Side-chain changes in an antibody Fv modelled against ErpA

The surface covered by this antibody Fv lies on the iron-sulfur cluster insertion protein ErpA of Buchnera aphidicola, and comprises a lysine-rich loop, neighbouring strands and a short helix. All structures and effects described came from structure prediction and may not reflect real binding.

Target sequence: MYNIKLTKNSIKKILKITNKKLYFRIYIIGGGCNGFKYNFKIEKKIKKNDIIIKKNNIKMLIDHISIKYIKNGKIDYLENLEGSKFVVNNPNAKTTCSCGISFST

Starting Fv: VH: EVQLVQSGAEVKKPGASVKVSCKASGFDIDLYSMHWVRQRPGQGLEWIGWILQYSETTMFDPKFQGKARITVDASISTAYLELSRLRSDDTAVYYCSRPGGEYWGQGTLVTVSS VL: AVVMTQTPLSLPVTLGQPASISCKSSQSLLDSRGFTLLNWFQQRPGQSPKRLIYLVSNRDSGVPDRFSGSGSGTDFTLKISRVEAEDLGVYYCWQNLDDYDTFGQGTKLEIK

The predicted pose of the binder on its target:
Amino acid sequence: MYNIKLTKNSIKKILKITNKKLYFRIYIIGGGCNGFKYNFKIEKKIKKNDIIIKKNNIKMLIDHISIKYIKNGKIDYLENLEGSKFVVNNPNAKTTCSCGISFST
Amino acid sequence: EVQLVQSGAEVKKPGASVKVSCKASGFDIDLYSMHWVRQRPGQGLEWIGWILQYSETTMFDPKFQGKARITVDASISTAYLELSRLRSDDTAVYYCSRPGGEYWGQGTLVTVSS
Amino acid sequence: AVVMTQTPLSLPVTLGQPASISCKSSQSLLDSRGFTLLNWFQQRPGQSPKRLIYLVSNRDSGVPDRFSGSGSGTDFTLKISRVEAEDLGVYYCWQNLDDYDTFGQGTKLEIK
Repeated sequence: MYNIKLTKNSIKKILKITNKKLYFRIYIIGGGCNGFKYNFKIEKKIKKNDIIIKKNNIKMLIDHISIKYIKNGKIDYLENLEGSKFVVNNPNAKTTCSCGISFST
Repeated sequence: EVQLVQSGAEVKKPGASVKVSCKASGFDIDLYSMHWVRQRPGQGLEWIGWILQYSETTMFDPKFQGKARITVDASISTAYLELSRLRSDDTAVYYCSRPGGEYWGQGTLVTVSS
Repeated sequence: AVVMTQTPLSLPVTLGQPASISCKSSQSLLDSRGFTLLNWFQQRPGQSPKRLIYLVSNRDSGVPDRFSGSGSGTDFTLKISRVEAEDLGVYYCWQNLDDYDTFGQGTKLEIK
């Protein structure tokens, strides 16, 4: 439905850190015209405004607002000398709302 | 296409119970919270509660505790609101909705009169 | 519980003129992500509520650009730049920050 893709690297890492029991939360932080960032969290509990997405034996939690910015995205896990992190590559990040959503690069 | 289709109008006597249905299509009803809201004649919207069937979690506004029961039958993609010990001031249109109010059912009028 | 207060409760308007509706929350609606969870809904006579604005100022899909939302902290405003006949009805602010959702009382937009 939301066409969210996971790379092999992200699947492997998420399965390890959730131990198939916990949820992987993906959400946006920030607001307004200043742009926003994707963020990630391991969760034990589902909240009322969450959408539950099951893919590749992973249970993802994405709130009903964040889903608008995460749908059609690709989740990857990067490891380099500066550290390790999850990222979202989203072709829709360039979609401009004239009145209230801003994306910055 | 996301759609929420509710059961038809009900006429009940005081003291009776009613069970309103909300059939979901276009999404997995287990994986979203289903919310119930009422609107009494000439009045504003009142939030009743929600259910997330995946985690078997329900939550109610305190004034509906013990009055309302919310359930989901995932096999037929349907949420239910059951109201007990109906009084005349329970006469209202009852709506189902998804999180954040992006999608709403068409409403179900429940009339409680002697 | 968060109390949402709308003013005015009745707003007589002339078609083609602007309209402004105020909503005040009893506490901040800011979540840990930095988003303010304030929404605006329209209910035309005999119809279900329809979301117009989410996150204070973001128009939902298909909502005309004559609708705008603004505000911060606890004070929020819905504006209609030029009222059309199809805009008549009741407008609600709605917060969904905590476990309990709450609505403002509604503002009835009606012809003078």

Numbering is sequential along each chain. H: and L: mark the binder's heavy and light chains, and unprefixed residues belong to the target. Each variant was compared with its parent, the best design up to that point.

(1) L:S57E+L:D99F changed a CDR-L2 serine with no stable target contact and a CDR-L3 aspartate that grazed K48. Predicted affinity went down. The variant could not be placed confidently on the target, so neither its contacts nor the change responsible could be identified.

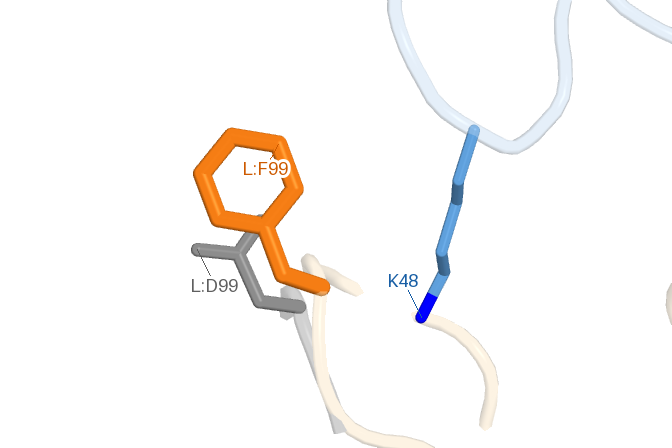
L:D99F near K48, overlaid on the parent's pose, with the old side chain gray, the new one orange and target residues blue. Dashes in these pictures mark polar contacts in a single prediction; some don't hold up in repeat predictions, and the text doesn't count them.

(2) H:G26H replaced a CDR-H1 glycine that brushed M1. The modelled grip neither tightened nor loosened appreciably, and the parent was retained. Histidine made equally marginal contact, suggesting a position peripheral to the interface.

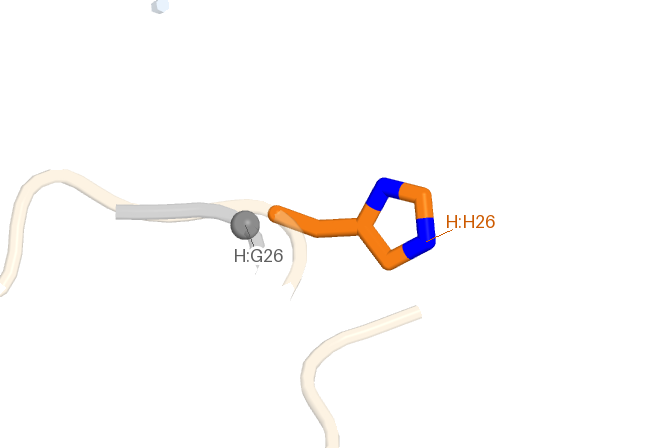
H:G26H, with no target residue close enough to be drawn.

(3) H:T57K+L:N96D altered a CDR-H2 threonine without steady contacts and a CDR-L3 asparagine that hydrogen-bonded to H64 and, through its backbone, to N49. The predicted complex was tighter, and this variant became the parent. H:K57 stayed clear of the target, while L:D96 exchanged the old bonds for a backbone hydrogen bond to K48. Elsewhere, L:F35 reached F36 and L:Y54 bonded to Y69. An acid may suit the lysine-rich loop, but neither change was tested alone.

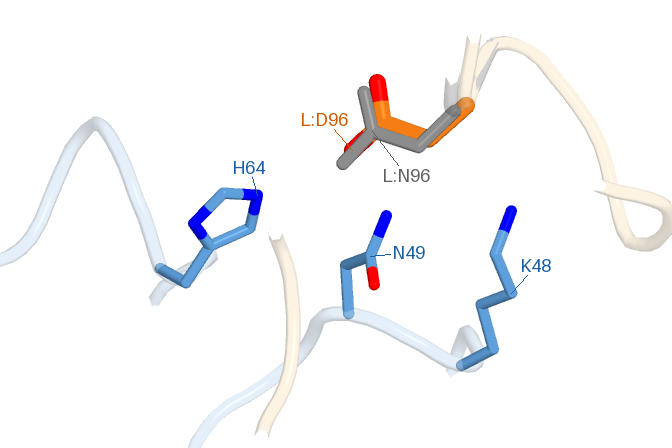
L:N96D beside K48, N49 and H64.

(4) H:Y54R replaced a CDR-H2 tyrosine that lay against Y23, I46 and I52 and hydrogen-bonded to K59. The modelled association seemed to deteriorate. Arginine kept only I52, and H:L31 lost its backbone pairing with that residue. A flexible cation was probably a poor substitute for a ring on this lysine-bordered hydrophobic patch.

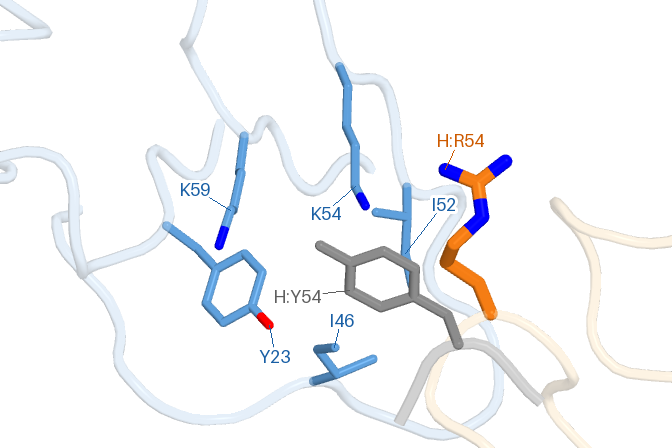
H:Y54R with Y23, I46, I52, K54 and K59.

(5) L:D98P changed a CDR-L3 aspartate whose backbone hydrogen-bonded to K48. Predicted engagement of the target waned. Proline scarcely reached K48, although L:D96 and L:L97 formed new interactions with it. Lacking both an amide hydrogen and a charge, proline may have fitted this polar site less well.

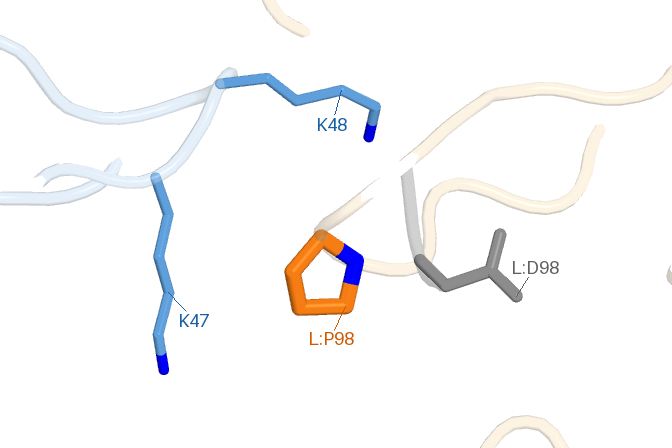
L:D98P beside K47 and K48.

(6) H:G100F added a ring to a CDR-H3 position that lightly touched N49 and H64. The swap was expected to leave a weaker binder. Phenylalanine rested against N49, H64 and I65, but the H:E102 salt bridge to K68 disappeared, as did the contacts of H:H35 with K48 and L:F35 with G30. Its bulk probably displaced neighbouring interactions.

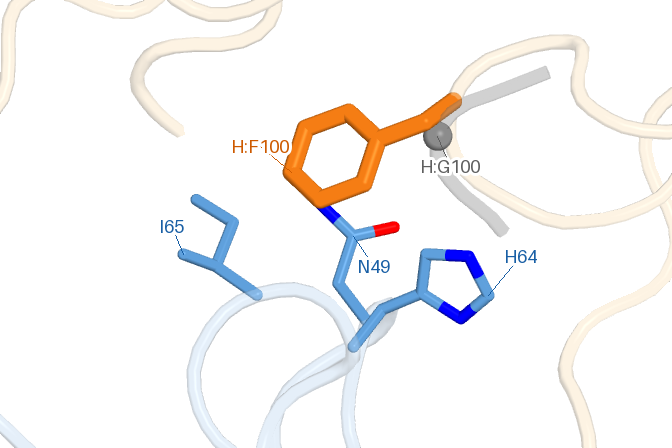
H:G100F with N49, H64 and I65.

(7) H:P99R replaced the adjacent proline, which sat against N49 and H64. Computed affinity fell. Arginine kept both contacts and added I51, yet the hydrogen bonds from H:L31 to I52 and from H:Y54 to K59 were lost. A long, charged side chain may have been hard to accommodate here.

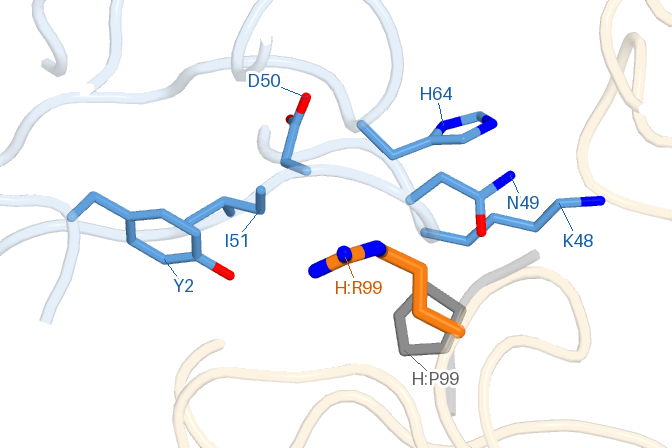
H:P99R among Y2, K48, N49, D50, I51 and H64.

(8) H:Y54N put a small amide in place of the tyrosine spanning Y23, I46, I52 and K59. The predicted grip loosened sharply. Asparagine touched only I52, while H:L31 separated from I52 and H:Y32 stopped packing against Y2. The ring's broad coverage apparently also steadied nearby CDR-H1.

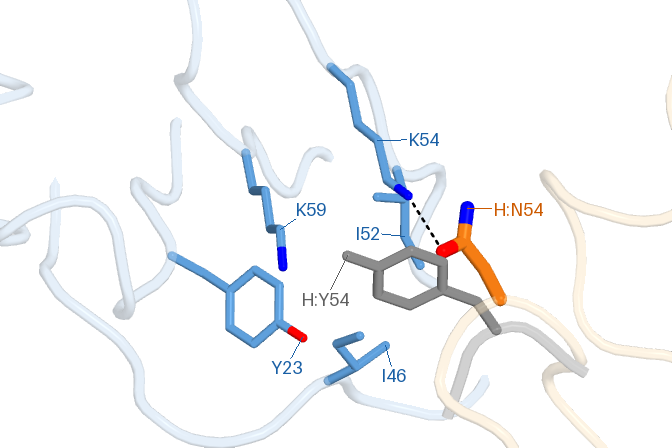
H:Y54N with Y23, I46, I52, K54 and K59.

(9) H:L52F enlarged a CDR-H2 leucine in contact with I46 and I52. The modelled complex was tighter, and the change was carried forward. Phenylalanine kept both isoleucines and extended to K48 and D50, while L:D96 gained a hydrogen bond to H64. The ring probably covered the loop more fully while remaining hydrophobic.

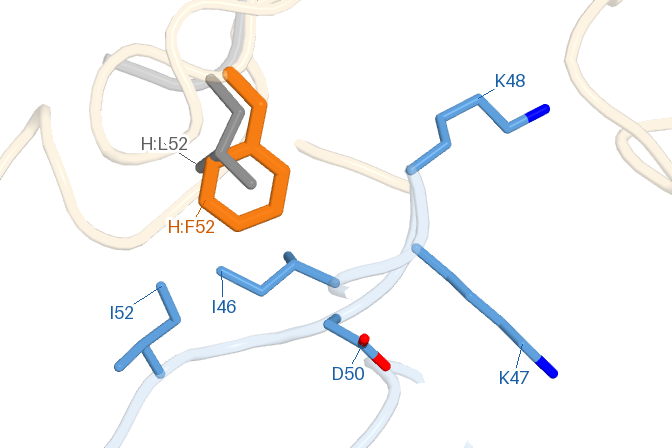
H:L52F with I46, K47, K48, D50 and I52.

(10) L:R33Y replaced a CDR-L1 arginine that lay along Y27 and I29, paired its backbone with G30 and formed a salt bridge with D63. The predicted association deteriorated markedly. Tyrosine kept Y27 and hydrogen-bonded to R25 and K47, but gave up I29, G30 and D63. The new bonds apparently could not replace arginine's combination of charge and fit.

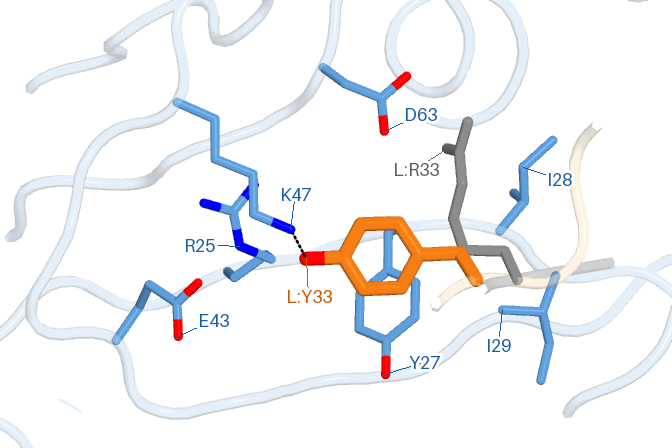
L:R33Y among R25, Y27, I29, K47 and D63.

(11) L:D96R reversed the charge of the aspartate now hydrogen-bonded to H64. Computed engagement waned severely, and no reliable binding arrangement emerged. Crowding or repulsion near K48 was plausible, but there were no dependable contacts to confirm either.

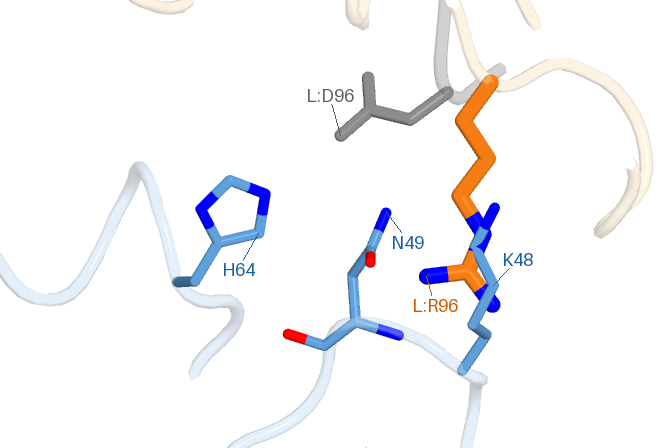
L:D96R overlaid on the parent's pose, beside K48, N49 and H64.

(12) H:Y54E introduced an acid where tyrosine now contacted Y23, I46, I52, K54 and K59. This was expected to leave a much weaker binder. Glutamate formed salt bridges with both lysines and kept I52, but lost Y23 and I46. As with arginine and asparagine, the missing ring offered the likeliest explanation, and complementary charge did not compensate.

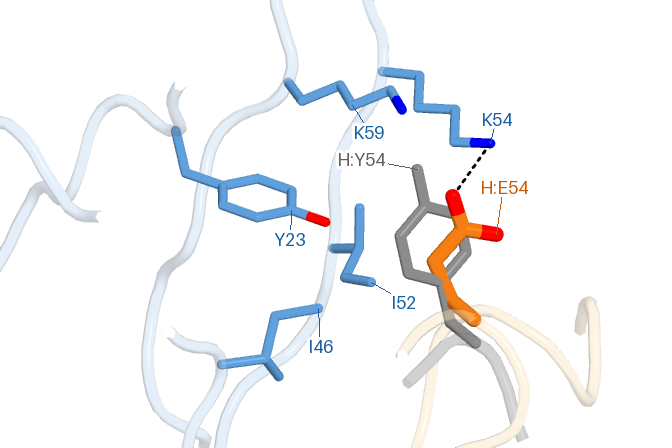
H:Y54E with Y23, I46, I52, K54 and K59.

(13) L:D99E lengthened the CDR-L3 aspartate at the fringe of K48. Predicted affinity held roughly steady, and the parent remained in place. Glutamate preserved the charge and the same glancing contact, so the extra methylene seemed to matter little.

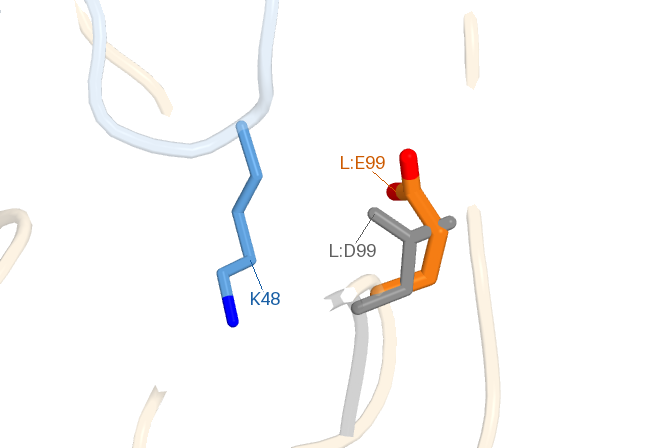
L:D99E near K48.

(14) H:P99V replaced the CDR-H3 proline, which in this parent rested on H64. The modelled grip tightened, making this variant the new parent. Valine contacted both N49 and H64, although H:R98 lost a hydrogen bond to Y2. Compact and uncharged, unlike arginine, it probably filled the space with little disturbance.

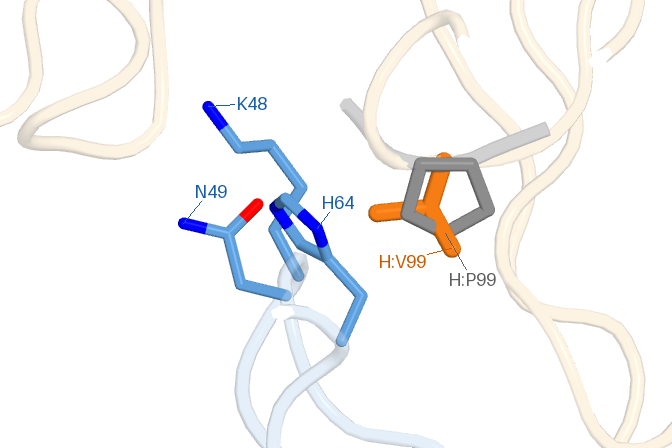
H:P99V with K48, N49 and H64.

(15) H:Y32F+L:R33V changed a CDR-H1 tyrosine that hydrogen-bonded to Y2 and packed with Y2 and I51, along with the arginine contacting Y27, I29, G30, D63 and S66. The predicted complex was far weaker. Phenylalanine kept the packing without the hydrogen bond, and valine retained only Y27. The L:R33Y result made loss of arginine a likely contributor, but the two effects could not be separated.

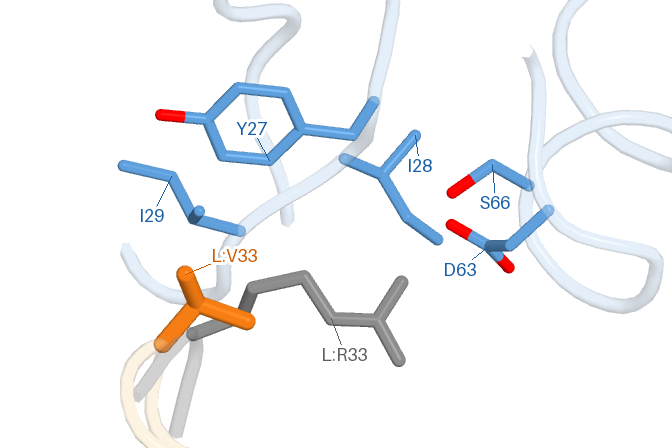
L:R33V with Y27, I28, I29, D63 and S66.

The best design was variant 14, carrying H:L52F+H:T57K+H:P99V+L:N96D. It was predicted to bind far better than the starting Fv, with a confidently modelled interface.

Final Fv: VH: EVQLVQSGAEVKKPGASVKVSCKASGFDIDLYSMHWVRQRPGQGLEWIGWIFQYSEKTMFDPKFQGKARITVDASISTAYLELSRLRSDDTAVYYCSRVGGEYWGQGTLVTVSS VL: AVVMTQTPLSLPVTLGQPASISCKSSQSLLDSRGFTLLNWFQQRPGQSPKRLIYLVSNRDSGVPDRFSGSGSGTDFTLKISRVEAEDLGVYYCWQDLDDYDTFGQGTKLEIK

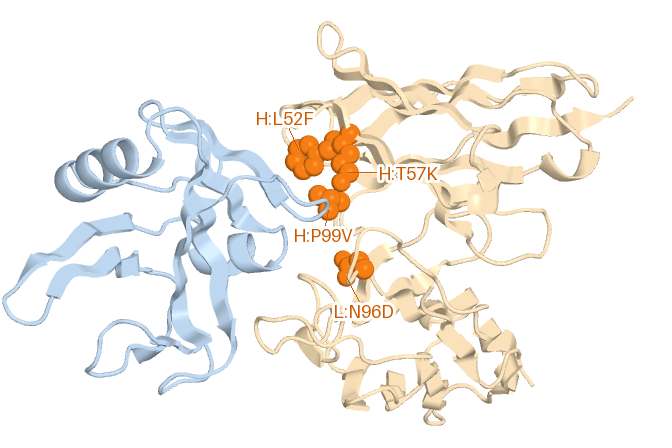
The final complex, with the target pale blue, the binder pale orange and side chains differing from the start as orange spheres.

Overall, the predictions favored aromatic coverage of the patch around I46 and I52, with phenylalanine at H:52 and tyrosine at H:54, whose hydroxyl could also reach K59. On the light chain, they favored arginine at L:33, lying along Y27 and I29 and pairing with D63. Near N49 and H64, they preferred a compact hydrophobic residue at H:99 and glycine at H:100. The loop around K48 was best met by an acidic CDR-L3, with aspartates at L:96, L:98 and L:101, although L:D96 arrived with a second change and L:D101 was never varied.

The predictions argued against bulky residues at H:99 and H:100, arginine at L:96, proline at L:98, and trading the ring at H:54 for polar or charged groups. Additional contacts, even salt bridges, did not improve modelled binding when they came at the cost of the main packing and backbone hydrogen bonds.